# Fitting a minibinder to a TlpA family reductase

A protein surface that mixes oily and charged groups poses two problems: a partner must cover the nonpolar side chains closely, and it must do so without stranding the charges beside them. The site considered here, on a TlpA family protein disulfide reductase from a Marinimicrobia bacterium, was of this kind, with largely hydrophobic strands bordered by helices bearing arginine and glutamate. All structures and binding changes below were computational predictions, not experimental observations.

Target sequence: MLDSGPVLIDFWALWCAPCMKAMRHLDDLQEKYRDQGLTVLGINLDTERSRSKVRSYIRSKGYGFTVALDPSQESYRRLNGTAMPFTLLVNSTGKIVYRHSGYMPGDEKILESEIQSIITSQERLQ

Starting binder, 66 residues: MSEIEIQLEKLLKKLKDPSVSKAEIKAIGKEGMRLFDELFKESDDEKTIQFYLRFLVAFPKKNSIN

The binder's third helix lay across the nonpolar surface, its second helix faced the target's Glu74 and Arg78, and its C-terminal tail paired with the backbone of the target's Val67. Each mutant was made from, and compared with, the best design so far, called the reference.

## 1. Y52L/L53G

In the third helix, binder Tyr52 rested on the target's Ser75, Arg78 and Leu79, and binder Leu53 on Leu79, Val90 and Ile96. Set against the reference, Y52L/L53G was predicted to bind less well. It could not be placed reliably on the target, so its contacts were unknown. Losing a ring and a whole side chain together probably removed too much nonpolar surface.

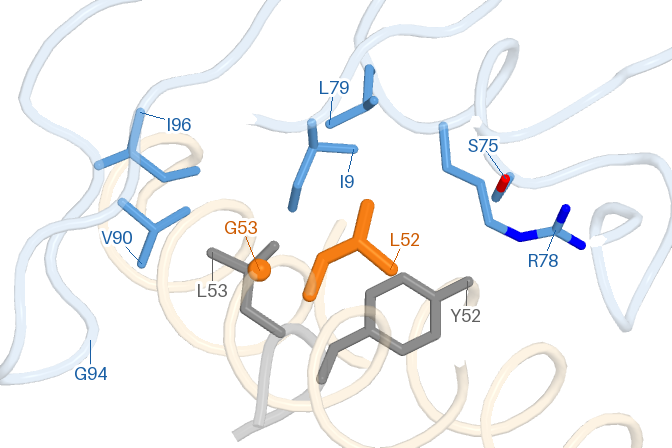
Y52L/L53G near target Arg78, Leu79, Val90 and Ile96, with old side chains gray, new ones orange and target residues blue. Here and below, any dashes link polar atoms that lie close in one sampled model; some don't hold up in repeat predictions, and the text doesn't count them.

## 2. Y52R/I65L

This mutant changed Tyr52 and the tail's Ile65, which touched the target's Val54, Arg55, Val67 and Leu69 and made a backbone hydrogen bond to Val67. As a result of Y52R/I65L, predicted affinity fell. Again no trustworthy pose emerged. An arginine beside the target's Arg78 might have been repelled, but either edit could have been responsible.

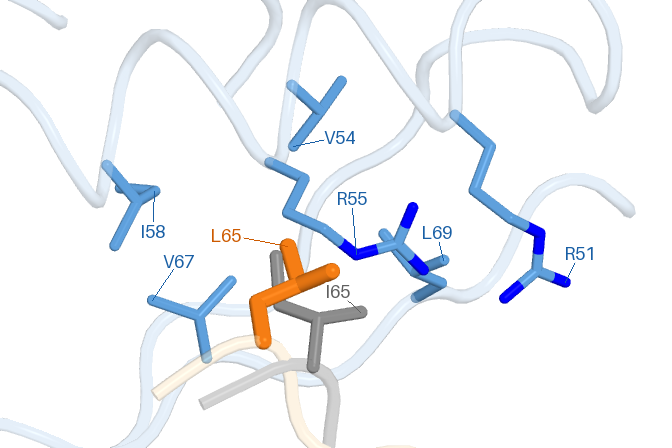
I65L beside target Val54, Arg55, Val67 and Leu69.

## 3. M33K/K61I

Binder Met33, in the second helix, only grazed the target's Glu74 and Arg78, while Lys61, in the third, grazed Met1. The model estimated that M33K/K61I boosted binding, and it became the reference. Lys33 lay against Glu74 and formed a salt bridge with it, whereas Ile61 merely brushed Thr66. Binder Val57 also gained the target's Val7, and Ile65 lost Val54. The charge pair was a plausible cause, though it was not tested alone.

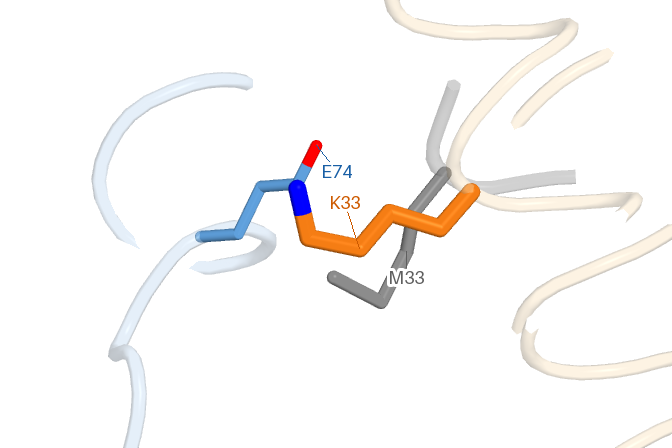
M33K beside target Glu74.

## 4. I65E

Binder Ile65 now lay on the target's Arg55, Val67 and Leu69. The binder bearing I65E was expected to hold the target less well than the reference. Glu65 made no lasting contact, even with Arg55, and neighboring Asn66 lost its hydrogen bonds to the backbone of the target's Phe65 and Val67. A carboxylate on this largely nonpolar patch apparently dislodged the tail.

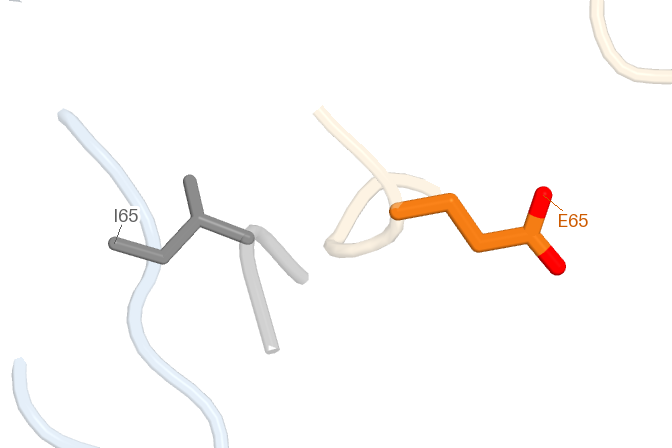
I65E, with the old binder overlaid on the new pose and no target residue near enough to draw.

## 5. A58V

Binder Ala58, in the third helix, had no regular contact with the target. Modelled in the complex, A58V appeared to be a stronger binder and was carried forward. Val58 made no such contact either, but binder Ile61 reached the target's Leu41 and Ile65 regained Val54, while Pro60 left Ala68. The benefit was presumably indirect, perhaps from a small adjustment of the helix.

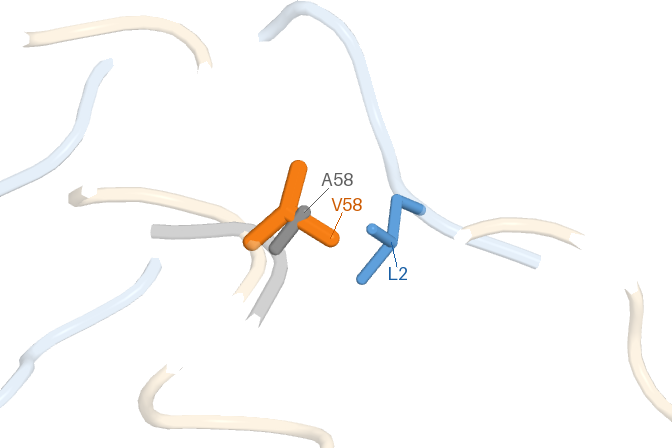
A58V near target Leu2.

## 6. I65V

Binder Ile65 touched the target's Val54, Arg55, Val67 and Leu69, and its backbone bonded to Arg55 and Val67. With I65V, computed binding came out weaker than for the reference. Valine kept both hydrogen bonds but no longer packed against Val54 or Arg55. Being one carbon shorter, it probably covered the patch less fully.

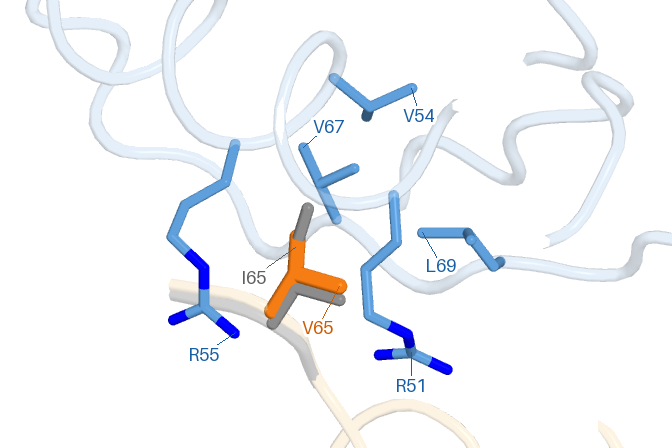
I65V among target Val54, Arg55, Val67 and Leu69.

## 7. F51L

Binder Phe51 belonged to the third helix but did not engage the target. Compared with the reference, F51L was predicted to be inferior. Leu51 likewise made no contact, and binder Ile61 lost the target's Leu41. The contacts explained little, although the ring may have supported the binder's own fold.

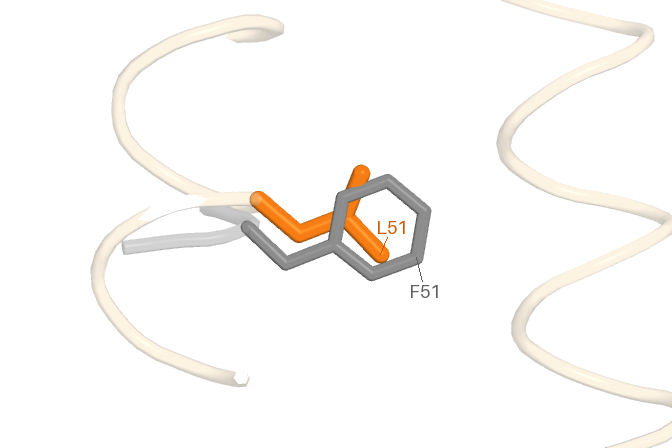
F51L, with no target residue near enough to draw.

## 8. I61T/I65V

Binder Ile61 touched the target's Leu41, and Ile65 occupied the patch around Val67. Following I61T/I65V, predicted affinity dropped sharply. Thr61 lost contact, Val65 missed Val54 and the hydrogen bond to Arg55, and binder Asn66 moved its packing from Val67 to Ile58. Because I65V alone had cost less, the smaller, polar Thr61 probably added to the loss.

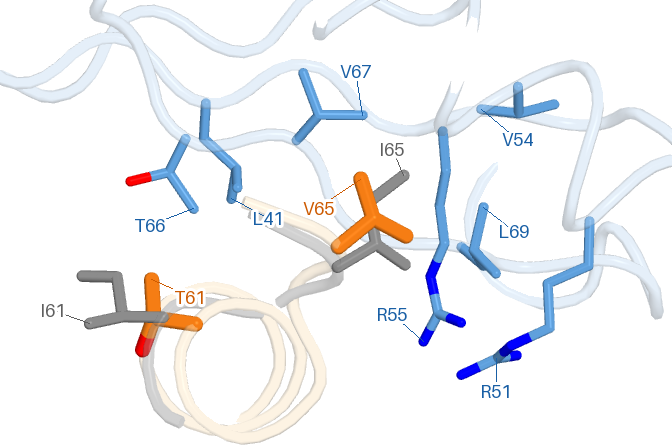
I61T/I65V with target Leu41, Val54, Arg55, Val67 and Leu69.

## 9. Y52S/L56I

Binder Tyr52 covered the target's Ser75, Arg78 and Leu79, and Leu56, a helical turn away, met Ile43 and Ser75. The model estimated that Y52S/L56I greatly diminished binding. It gave no dependable pose. Serine could hardly replace the ring's surface, and isoleucine's branch near the backbone may have fitted poorly, but their effects were not separable.

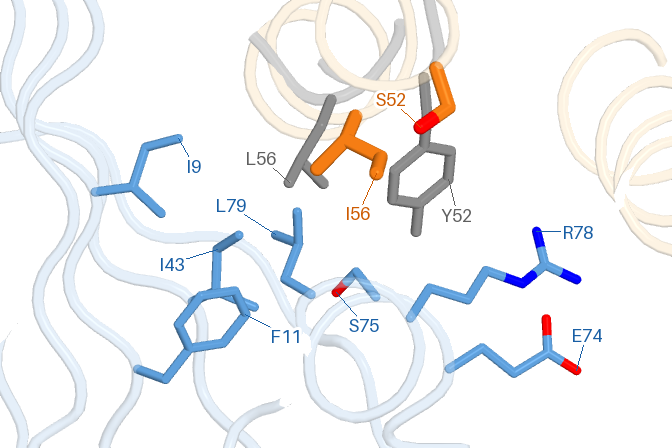
Y52S/L56I near target Ile43, Ser75, Arg78 and Leu79.

## 10. E46D/N66H

Binder Glu46, early in the third helix, made no persistent contact, while the terminal Asn66 touched the target's Val67 and bonded to the backbone of Phe65 and Val67. The binder bearing E46D/N66H was predicted to hold far less well than the reference. Asp46 stayed clear of the target. His66 touched Ile58 and Val67 but bonded instead to the backbone of Tyr63, and binder Ile61 lost Leu41. Asparagine's amide, both donor and acceptor, probably suited the exposed backbone better.

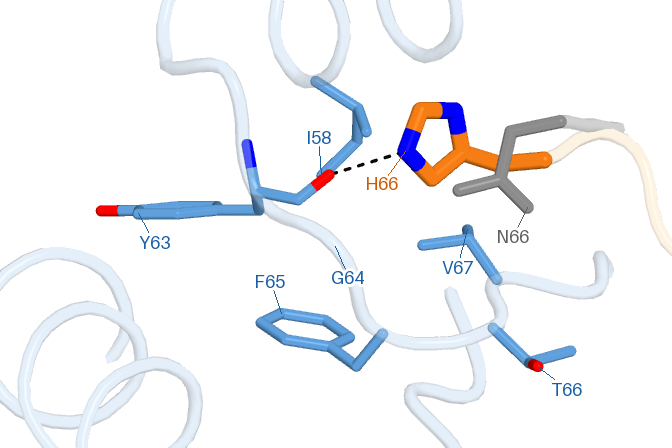
N66H beside target Ile58, Tyr63, Phe65 and Val67.

## 11. E46D/Q50N

Binder Glu46 stood clear of the target, and Gln50, a turn further along, skimmed its Gly94 and Lys95. In the modelled complex, E46D/Q50N seemed a weaker binder. Asp46 made no contact, and Asn50 skimmed only Gly94. So small a contact change did not explain the result, though both new residues generally favor helices less than the old ones.

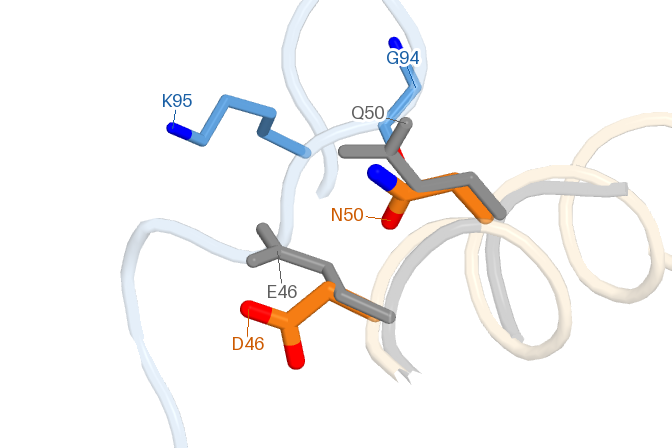
E46D/Q50N near target Gly94 and Lys95.

## 12. V57S/I65L

Binder Val57, in the third helix, sat on the target's Val7, and Ile65 held the tail against Val67. With V57S/I65L, computed binding came out much weaker. The pose shifted: Ser57 met Leu41, and Leu65 lost its hold. Binder Tyr52 left Arg78, Leu53 exchanged Leu79 and Val90 for Ile9, and Glu46 reached Ile96. Altering two hydrophobic contacts at once may have let the binder slide.

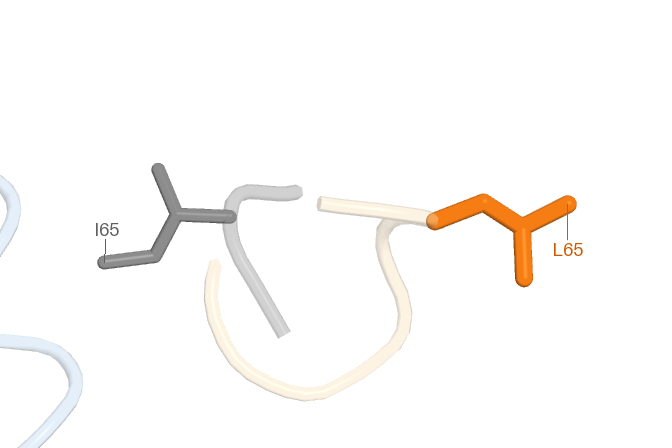
I65L, with the old binder overlaid on the new pose and no target residue near enough to draw.

## 13. Y52A

Here the ring of binder Tyr52, lying on the target's Ser75, Arg78 and Leu79, was removed alone. Set against the reference, Y52A was predicted to bind less well. Ala52 reached none of these residues. Binder Lys33 and Leu56 also lost their packing on Glu74 and Ile43, respectively, although Arg54 gained Leu2 and Pro60 gained Ile43. The broad ring apparently supplied contact and helped seat its neighbors.

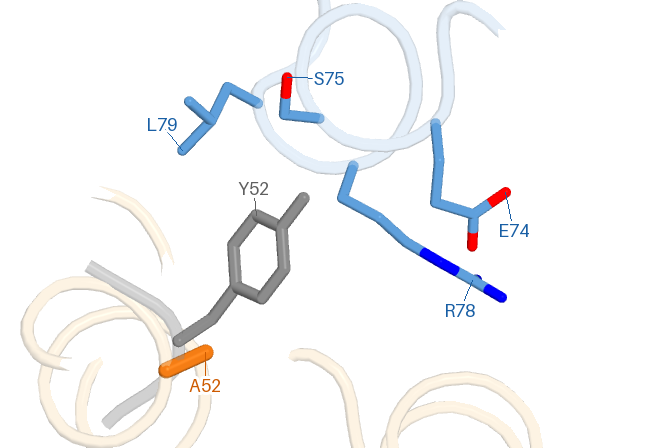
Y52A beside target Glu74, Ser75, Arg78 and Leu79.

## 14. I4L/P60M

Binder Ile4, in the first helix, did not touch the target, while Pro60, in the third, touched Leu41. As a result of I4L/P60M, predicted affinity rose greatly, and this mutant became the reference. Leu4 remained out of contact, but Met60 spread across the target's Leu41, Ile43, Ala68 and Asp70. Binder Gln50 gained Lys95, while Leu56 lost Ile43 and Ile61 lost Leu41. A long, flexible side chain probably filled space that proline could not, and removing proline may also have eased the helix. A contribution from I4L could not be excluded.

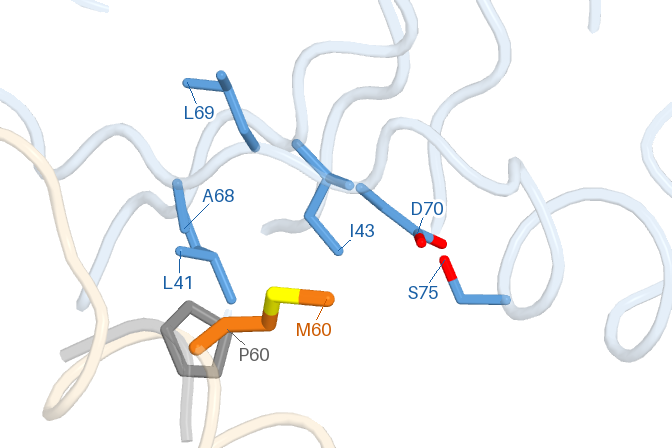
P60M among target Leu41, Ile43, Ala68 and Asp70.

## 15. E46D/R54A

In the third helix, binder Glu46 now grazed the target's Lys95, and Arg54 leaned on Met1. The model estimated that E46D/R54A left binding essentially unchanged, and the reference was kept. Neither new residue held a contact, suggesting that these peripheral interactions contributed little.

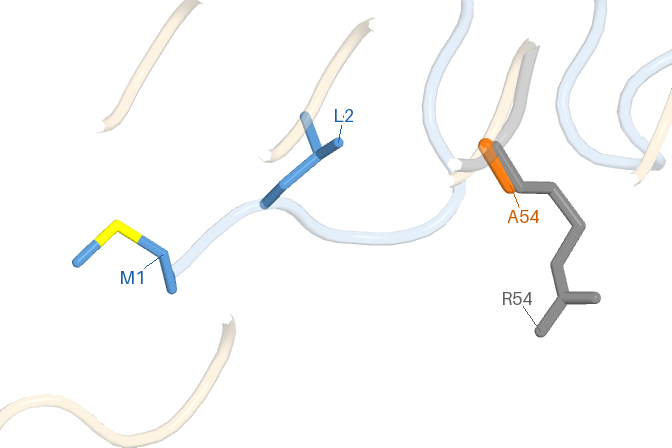
R54A near target Met1 and Leu2.

## 16. K33R/I65T

Binder Lys33 formed its salt bridge with the target's Glu74, and Ile65 covered Val54, Arg55, Val67 and Leu69. The binder bearing K33R/I65T was expected to hold about as well as the reference, which stayed in place. Arg33 touched Glu74 without the salt bridge, while binder Tyr52 gained a hydrogen bond to Glu74. Thr65 lost Val54 but kept the other packing and the Val67 backbone pairing, and hydrogen-bonded to Arg55. Threonine is branched like isoleucine, and the polar contacts may have offset its smaller size.

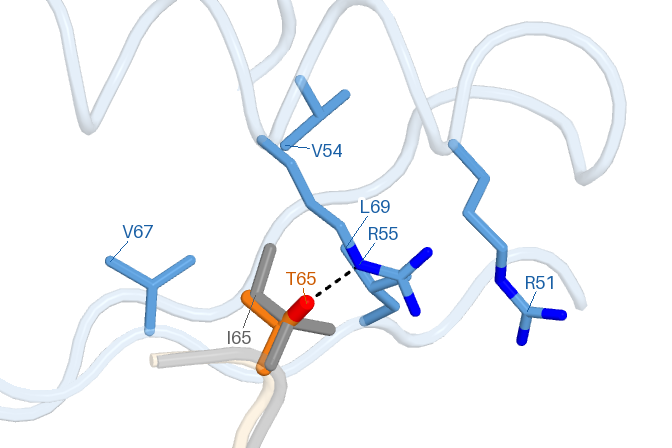
I65T among target Val54, Arg55, Val67 and Leu69.

## 17. D37N/I65Q

Binder Asp37, in the second helix, formed a salt bridge with the target's Arg78 while lying near the like-charged Glu74, and Ile65 secured the tail. Modelled with the target, D37N/I65Q appeared to be a weaker binder. Asn37 kept a hydrogen bond to Arg78, but Gln65 lost contact. Binder Asn66 lost its bonds to the target's backbone and Met60 left Ile43, although Ser64 gained Ala68. The tail's release, which resembled that with I65E, probably mattered, as may the lost charge pair.

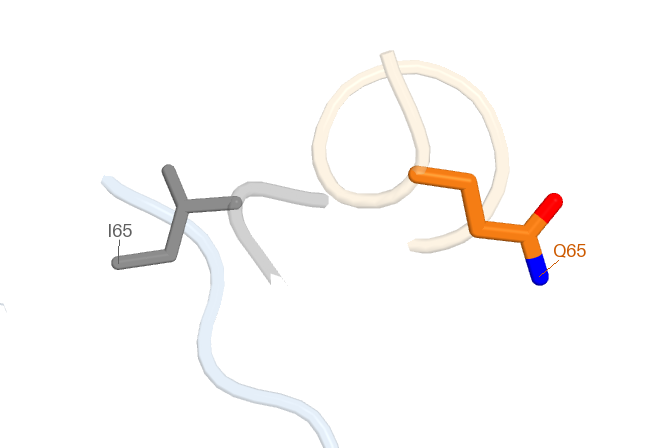
I65Q, with the old binder overlaid on the new pose and no target residue near enough to draw.

## The resulting design

The best design was mutant 14, which carried I4L/M33K/A58V/P60M/K61I. It was predicted to bind far better than the starting binder, and its interface was modelled with confidence.

Final sequence: MSELEIQLEKLLKKLKDPSVSKAEIKAIGKEGKRLFDELFKESDDEKTIQFYLRFLVVFMIKNSIN

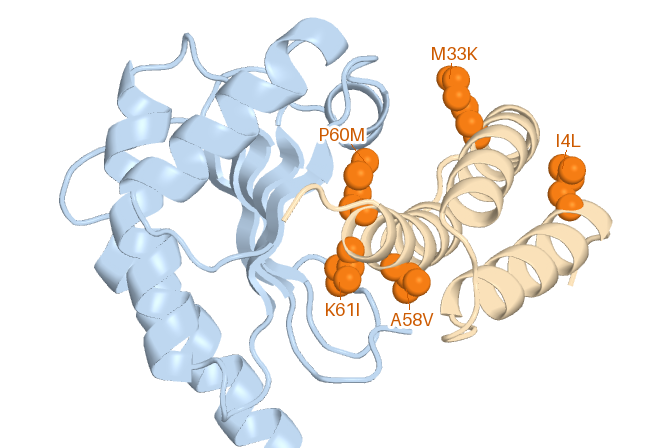
The whole final complex, with the target pale blue, the binder pale orange and the side chains that differ from the start as orange spheres.

## What the target wanted from a binder

The predictions favored a broad hydrophobic face on the binder's third helix: an aromatic ring at position 52 over the target's Arg78 and Leu79, aliphatic side chains at 53, 56 and 57, and a long, flexible one at 60 reaching Leu41 and Ile43. Of these positions, only 52 was tested alone. Val58 and Phe51 were preferred to alanine and leucine, respectively, despite making no direct contact.

At the charged border, the favored design paired binder Lys33 with the target's Glu74 and Asp37 with Arg78, while Phe40 also lay against Arg78. In the tail, position 65 was best served by a side chain branched near the backbone. Isoleucine, valine and threonine all preserved the pairing with the target's Val67, although valine weakened predicted binding and threonine broke even only in a mutant that also carried K33R. Asn66 completed the backbone bonding.

The predictions argued against shrinking the central hydrophobic residues, placing leucine, glutamate or glutamine at 65, or exchanging Asn66 for histidine, although several of these edits were seen only in pairs. Peripheral positions 46 and 54 appeared more tolerant.